The starting design is an 83-residue minibinder that lays its first and third helices against a ubiquitin-like domain-containing protein from Hypocreomycetidae.

Target: MQKAFSKPDKTVVPGQERSVSVHVKSLREPPIDLKLTSQPLATSILDLKSTVSEKTRIPVEKMRLLHRKKPVPDSKVLKDLLGGEEISIEFSVMVIGGAAAIKPAESKDESNVAAGGMATGGVATGAAALETQAFWDDLKGFLMQRLKDEKQAEELAKTWRIDWDEKR

Starting binder: SDEDEDLDELKEFLLEYMSDVFDEAIEKGPEKKDILEKLYKKAIKKIKSKVKTIKESGEIEEGMEKLIKMAFDFEDQMDAVVS

Modelled complex:
């Protein structure tokens, strides 16, 4: 049975760092069997954990990654773990709490509430939060990180705030 | 040797994993603290003893798989106490 590689990376351009296929497989519950294609050599273990977290709804802090049964720190990058000719790498994951670590889709507000809980001592909630500068600064920062395009993130946050202010 | 270092790295990693599992069990069932602590201390001793046995046998790869299973068995034991 072929491991769940959906597609090997077939494009290696001379003079460009090769990209690699990353297979992440759980050691037990919850079942995880993900293949992440076209990963740059500079991809960190934390980047991999974040990607798995998005796909599985398991918090990053509950994941512990191993490579060849050796723990790997979050700061390592794929380049540090690969041999010179390798185009694929496999990680195993241990999840603290097992299947109970998965956040239900209906509780997505709960994960944000935990972060907002640190800020709820007298801090506006619901629509009132949209009137604070802190909210819009955080949104811009989130967009910058997700879009990796500072100009577009700034334009979107600005546009959305103006629209909110007009419609309120 | 490199294999012994890999085994020691795995040991430390599993001890940290088990510490986190124990902390979550305490949060779930603080009234069960005394038995959770007894089981945790016992599990830690088992892991350390197993590492010594594995080094003496020389079967490092198979031993590392058994250590991982022991950490999972400990997690199941913690869950059983607090459920």
């Amino acid at each position: 049975m072929q491991k769940a590689f959906s597609k090997p990376d077939k494009t290696v351009v001379p003079g460009q760092e090769r990209s690699v296929s990353v297979h992440v497989k759980s050691l037990r519950e919850p079942p995880i069997d993900l293949k992440l294609t076209s990963q740059p050599l500079a991809t960190s273990i934390l980047d991999l954990k974040s990607t798995v977290s998005e796909k599985t709804r398991i918090p990053v802090e509950k994941m512990r990654l191993l490579h060849r049964k050796k723990p790997v720190p979050d700061s390592k990058v794929l380049k540090d773990l690969l041999g010179g000719e390798e185009i694929s790498i496999e990680f195993s994951v241990m999840v603290i709490g097992g299947a109970a670590a998965i956040k239900p889709a209906e509780s997505k507000d709960e994960s944000n509430v935990a972060a907002g809980g640190m800020a709820t001592g007298g801090v506006a909630t619901g629509a009132a939060a949209l009137e604070t500068q802190a909210f819009w600064d955080d949104l811009k920062g989130f967009l910058m990180q997700r879009l990796k395009d500072e100009k577009q993130a700034e334009e979107l946050a600005k546009t959305w705030r103006i629209d909110w202010d007009e419609k309120r | 040797s490199d294999e012994d270092e890999d085994l020691d790295e795995l040991k430390e990693f599993l001890l940290e994993y088990m510490s986190d599992v124990f902390d979550e069990a305490i949060e779930k069932g603080p009234e069960k603290k005394d038995i959770l602590e007894k089981l945790y201390k016992k599990a830690i001793k088992k892991i350390k003893s197993k590492v010594k046995t594995i080094k003496e046998s020389g079967e490092i790869e198979e031993g590392m798989e058994k250590l991982i299973k022991m950490a999972f068995d400990f997690e199941d034991q913690m869950d059983a106490v607090v459920s």

In the middle of the interface, binder Phe13, Leu14, Tyr17, Ile68 and Phe72 gather around target Met94. Around them, the binder's acidic side chains pair with target Arg28, Lys62, Arg64, Lys69 and Lys70. All structures and outcomes here come from computation, not experiment.

Modeling suggests that with p.Asp6Arg/p.Glu75Gln the binder gains affinity. On helix 1, position 6 gives up its salt bridge to target Lys70 and only grazes Arg68. On helix 3, position 75 loses its bridge to target Arg28 but keeps a hydrogen bond to the Gly97 backbone. Losing two salt bridges doesn't explain a gain, and neither swap can be credited alone. Both go into the working design.

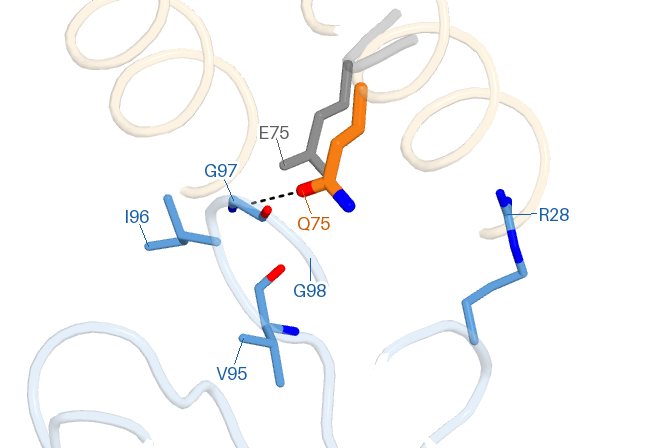
The p.Glu75Gln swap near target Arg28 and Val95 through Gly98, with the old side chain gray, the new one orange and target residues blue. Dashes in these pictures mark polar contacts in a single prediction; some don't hold up in repeat predictions, and the text doesn't count them.

Try p.Glu61Lys, and binding drops sharply, per the model. Binder Glu61 on helix 3 forms a salt bridge with target Lys69, whereas lysine finds no lasting partner. The reversal probably replaces attraction with repulsion, so Glu61 stays.

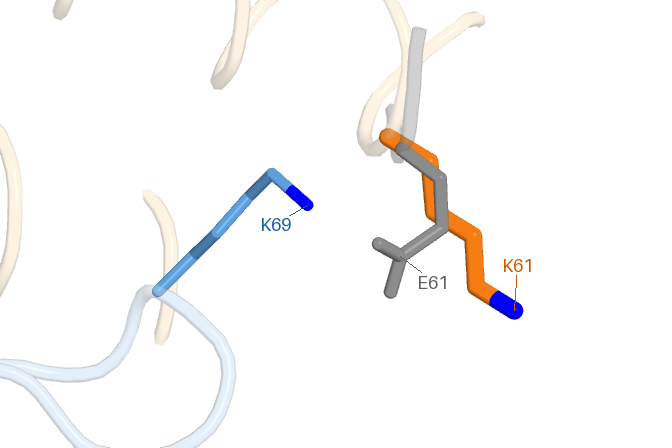
The p.Glu61Lys swap beside target Lys69.

The p.Tyr17Ala variant is predicted to lose a great deal of affinity. Binder Tyr17 lies against target Met94, Val95 and Ile96 and hydrogen-bonds to the Val95 backbone. Alanine only brushes Met94 and Ile96, and binder Phe13 also loses Met94. Removing the ring likely leaves a hollow that new contacts elsewhere cannot offset. Tyrosine is kept.

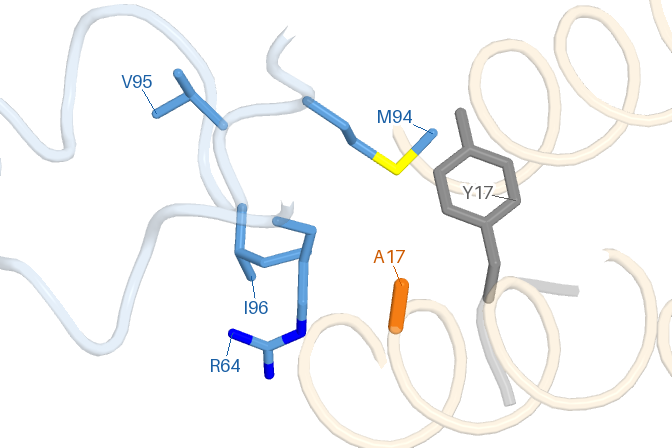
The p.Tyr17Ala swap with target Arg64, Met94, Val95 and Ile96.

For p.Glu24Phe, the computed interface is likely better than the working design's. This helix 1 position trades a salt bridge with target Lys62 for packing against Lys62, Gly97 and Ala100. Binder Gln75 also settles against target Gly97 and adds a hydrogen bond to the Val95 backbone. Glycine, alanine and a lysine's hydrocarbon stem offer a surface that a ring can cover, which may be worth more than an exposed charge pair. Phe24 is carried forward.

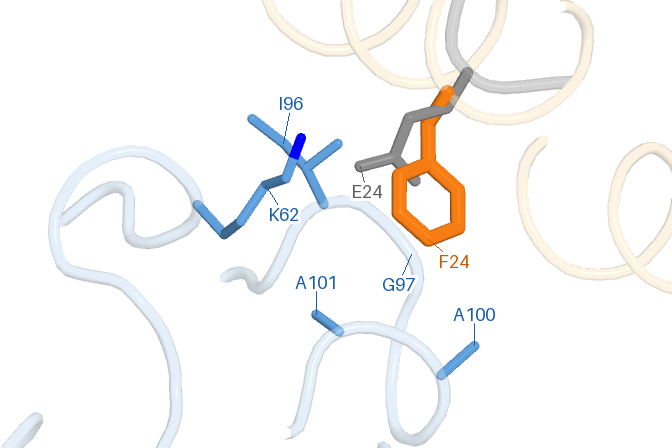
The p.Glu24Phe swap among target Lys62, Ile96, Gly97, Ala100 and Ala101.

With p.Phe13Ile/p.Phe24Leu, the binder is expected to grip far worse. No reliable bound arrangement emerges, so there are no new contacts to read. Before the swaps, binder Phe13 touches target Arg64, Leu66, Pro71 and Met94, while Phe24 covers the patch around Gly97. Smaller, branched side chains may fill these spaces poorly, though the blame can't be divided. Both rings stay.

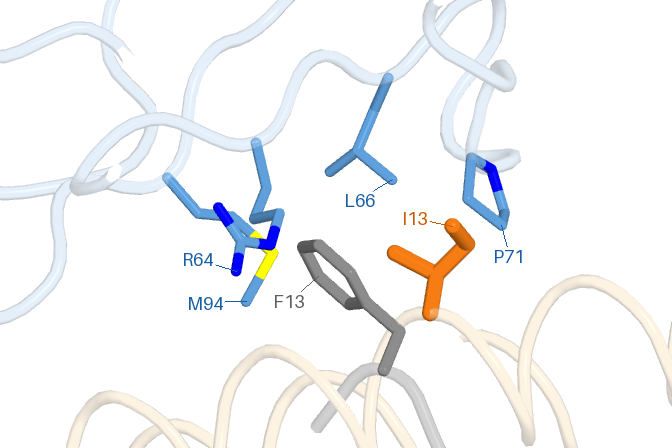
The p.Phe13Ile swap with target Arg64, Leu66, Pro71 and Met94.

Modeling suggests that p.Phe13Tyr costs the binder much of its affinity. Tyrosine still meets target Arg64, Leu66 and Pro71, and it adds a hydrogen bond to the Leu65 backbone. However, both it and binder Ile68 lose Met94, and binder Gln75 loses its bond to target Val95. Accommodating the hydroxyl seems to disturb the central packing, and the swap is dropped.

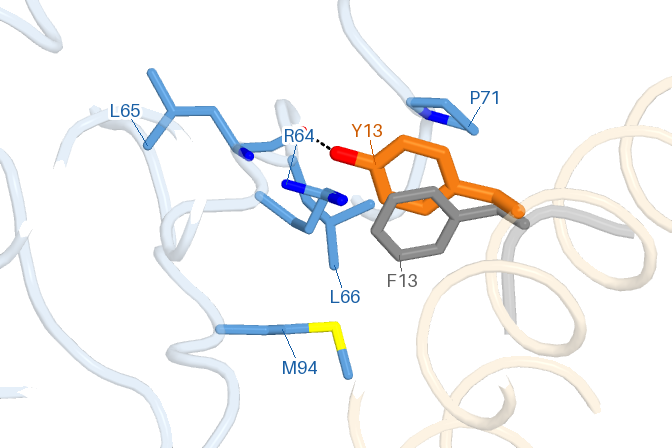
The p.Phe13Tyr swap with target Arg64, Leu65, Leu66, Pro71 and Met94.

Try p.Glu16Phe, and predicted binding falls. Neither side chain at this helix 1 position holds a steady contact with the target, so the contacts don't account for the loss. Glu16 remains.

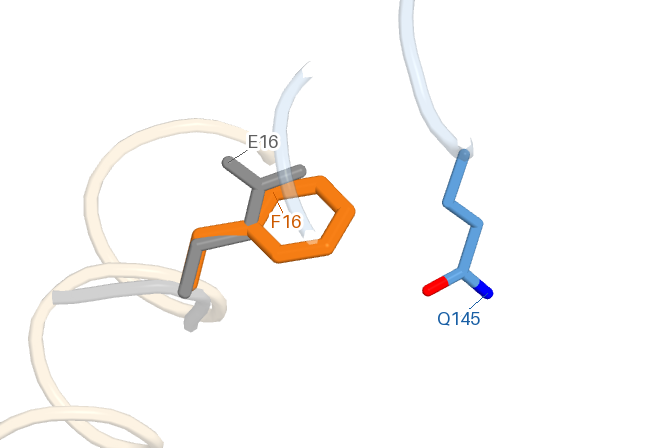
The p.Glu16Phe swap, shown with target Gln145.

The p.Leu10Asp/p.Glu65Tyr variant is expected to bind far more weakly. Binder Leu10 on helix 1 only skims target Leu66 and Lys69, while aspartate bridges to Arg64 and rests against Pro71. On helix 3, Tyr65 still leans on target Lys69 but cannot form the salt bridge. The whole binder shifts, gaining contacts with target Met63 and Ile96 while its residues 6 and 9 let go of target Arg68, Lys70 and Pro71. Neither swap is kept.

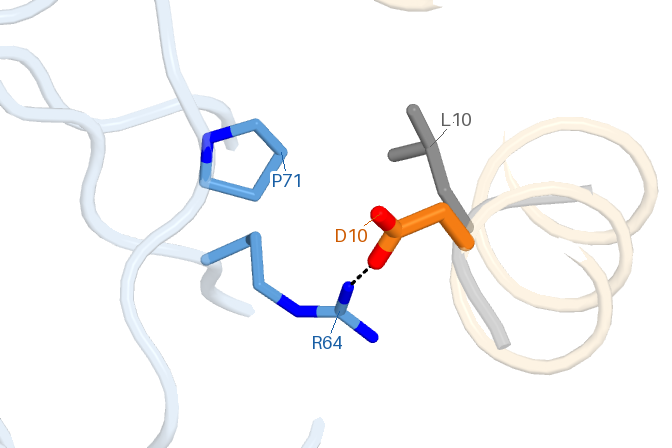
The p.Leu10Asp swap with target Arg64 and Pro71, the old binder overlaid on the new pose.

For p.Leu10Glu alone, the modelled interface is likely far worse than the working design's. Like aspartate, glutamate reaches target Arg64 and Pro71, and again binder Glu9 loses target Lys70 and Pro71. Binder Ile68 also leaves target Lys69. An acid here apparently buys its salt bridge at the expense of neighboring contacts. Leucine stays, and may matter more for supporting the helices than for touching the target.

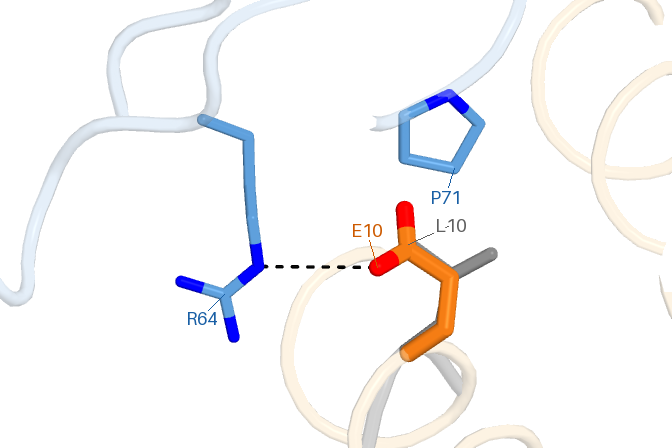
The p.Leu10Glu swap with target Arg64 and Pro71, the old binder superimposed on the new pose.

With p.Ala25Phe, the model has the binder gripping better. Alanine has no steady target contact, but phenylalanine reaches Gly97, plausibly extending the cover that neighboring Phe24 gives this loop. Binder Asp73 gains a salt bridge to target Arg28, although binder Lys69 also brings a like charge near that arginine. Binder Tyr17 loses its packing and hydrogen bond with target Val95, so that bond appears dispensable. Phe25 joins the working design.

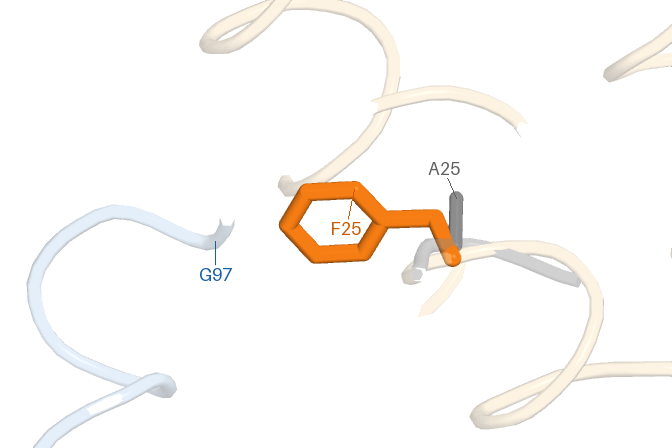
The p.Ala25Phe swap beside target Gly97, the old binder overlaid on the new pose.

Modeling suggests a large loss of affinity with p.Tyr17Glu. Binder Tyr17 sits on target Met94 and Ile96, but with glutamate the complex has no dependable pose. Together with the alanine result, this suggests that the nonpolar patch needs a broad ring over it. Tyr17 stays.

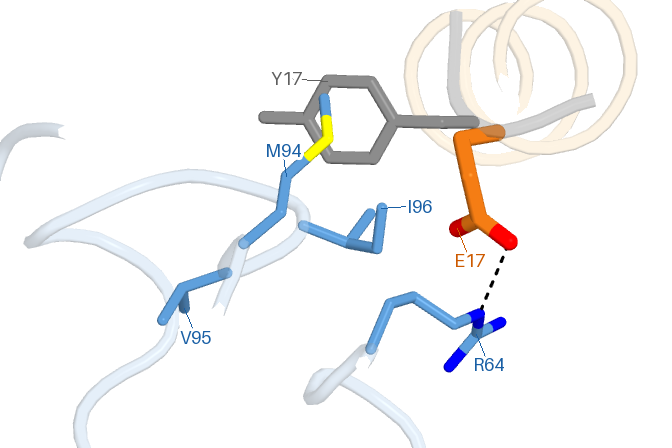
The p.Tyr17Glu swap with target Arg64, Met94, Val95 and Ile96.

Try p.Phe13Met, and binding drops steeply in the model. Methionine keeps target Leu66, Pro71 and Met94 but misses Arg64, and binder Ile68 comes off Met94. Being hydrophobic is apparently not enough. Phenylalanine is retained, its flat, wholly nonpolar ring seeming to fit better than any alternative tried.

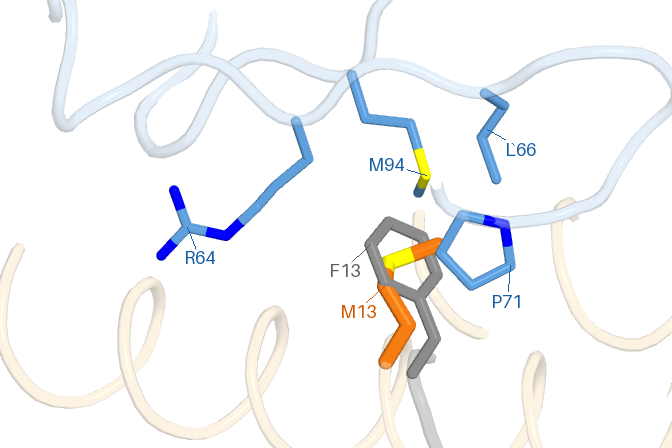
The p.Phe13Met swap with target Arg64, Leu66, Pro71 and Met94.

The p.Asp73Leu/p.Gln75Leu variant is predicted to lose much affinity. Binder Leu73 hardly reaches target Arg28, where aspartate makes a salt bridge. Leu75 lies against target Gly97 and Gly98, but its side chain cannot replace glutamine's hydrogen bonds to the Val95 and Gly97 backbone. Either polar loss could be responsible, and Tyr17 regaining its bond to target Val95 doesn't compensate. Both swaps are set aside.

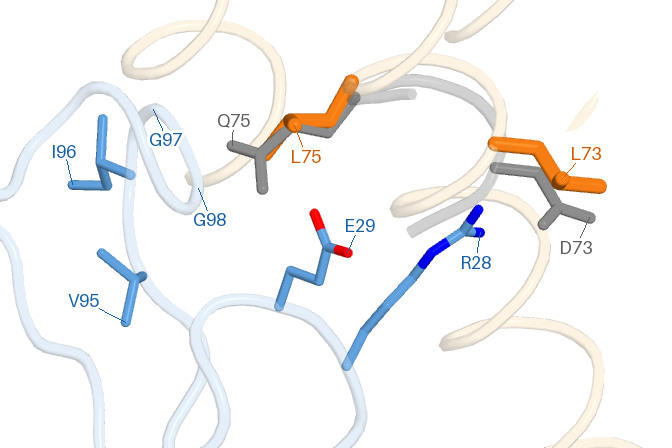
The p.Gln75Leu and p.Asp73Leu swaps with target Arg28, Glu29 and Val95 through Gly98.

For p.Gln75His, the predicted interface is likely much worse than the working design's. Histidine hydrogen-bonds to target Arg28 and the backbone of Gly97 and Gly98, but not Val95. Meanwhile, binder Asp73 loses its bridge to target Arg28, and binder Ile68 loses Met94. The rigid ring may make its bonds only by displacing other contacts, so Gln75 stays.

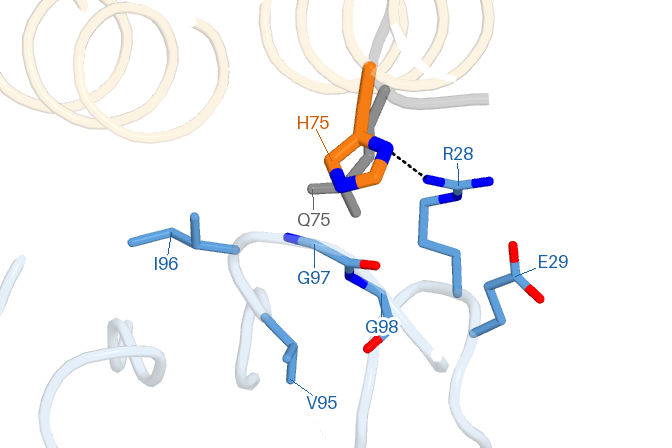
The p.Gln75His swap with target Arg28, Glu29 and Val95 through Gly98.

With p.Leu14Met/p.Phe72Gln, the binder is expected to grip about the same. Binder Met14 touches target Met94 as leucine does, and Gln72 keeps Arg28 and Met94 while giving up Leu27. Binder Ile68 picks up target Leu66, but Phe13 loses Met94 and Glu65 loses its bridge to target Lys69. These two positions seem fairly tolerant, at least when changed together. The working design is unchanged.

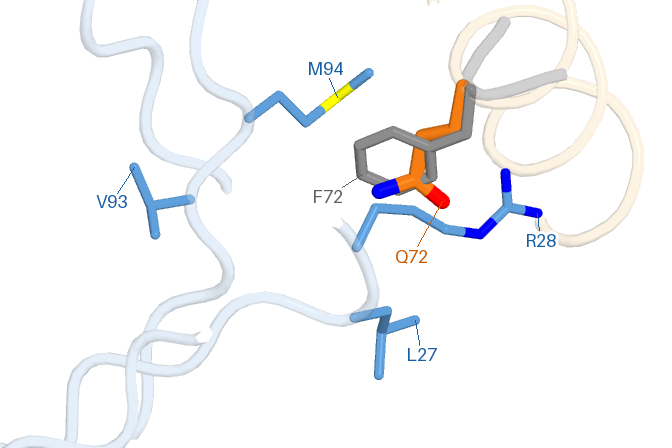
The p.Phe72Gln swap with target Leu27, Arg28, Val93 and Met94.

The best design overall is p.Asp6Arg/p.Glu24Phe/p.Ala25Phe/p.Glu75Gln. It is predicted to bind far better than the start, with a confidently modelled interface in which binder Arg6 hydrogen-bonds to the backbone of target Arg68.

Final binder: SDEDERLDELKEFLLEYMSDVFDFFIEKGPEKKDILEKLYKKAIKKIKSKVKTIKESGEIEEGMEKLIKMAFDFQDQMDAVVS

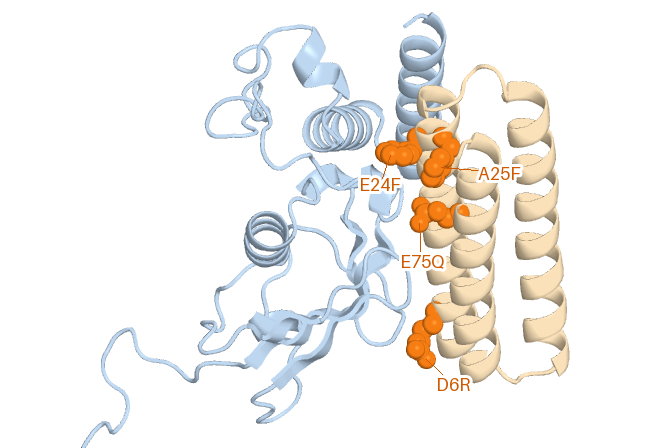
The whole final complex, with the target pale blue, the binder pale orange and the side chains that differ from the start as orange spheres.

For this target, the predictions favor an aromatic center: binder Phe13 against target Arg64, Leu66, Pro71 and Met94, and Tyr17 over Met94 and Ile96. Binder positions 14, 68 and 72 complete the packing around Met94, with some apparent freedom at 14 and 72. Phenylalanines at 24 and 25 suit the target's Gly97 loop, as does Gln75, whose flexible amide can bond to exposed backbone. At the rim, the predictions favor keeping an acid at 61 for target Lys69, and the best design also pairs binder Glu9, Asp20, Glu65, Asp73 and Asp76 with the target's basic residues.

They disfavor shrinking or adding polarity to the ring at 13, replacing Tyr17 with a small or acidic residue, and introducing an acid at 10, lysine at 61, histidine at 75 or a ring at 16. Above all, they warn against a new salt bridge or hydrogen bond that comes at the cost of the surrounding packing.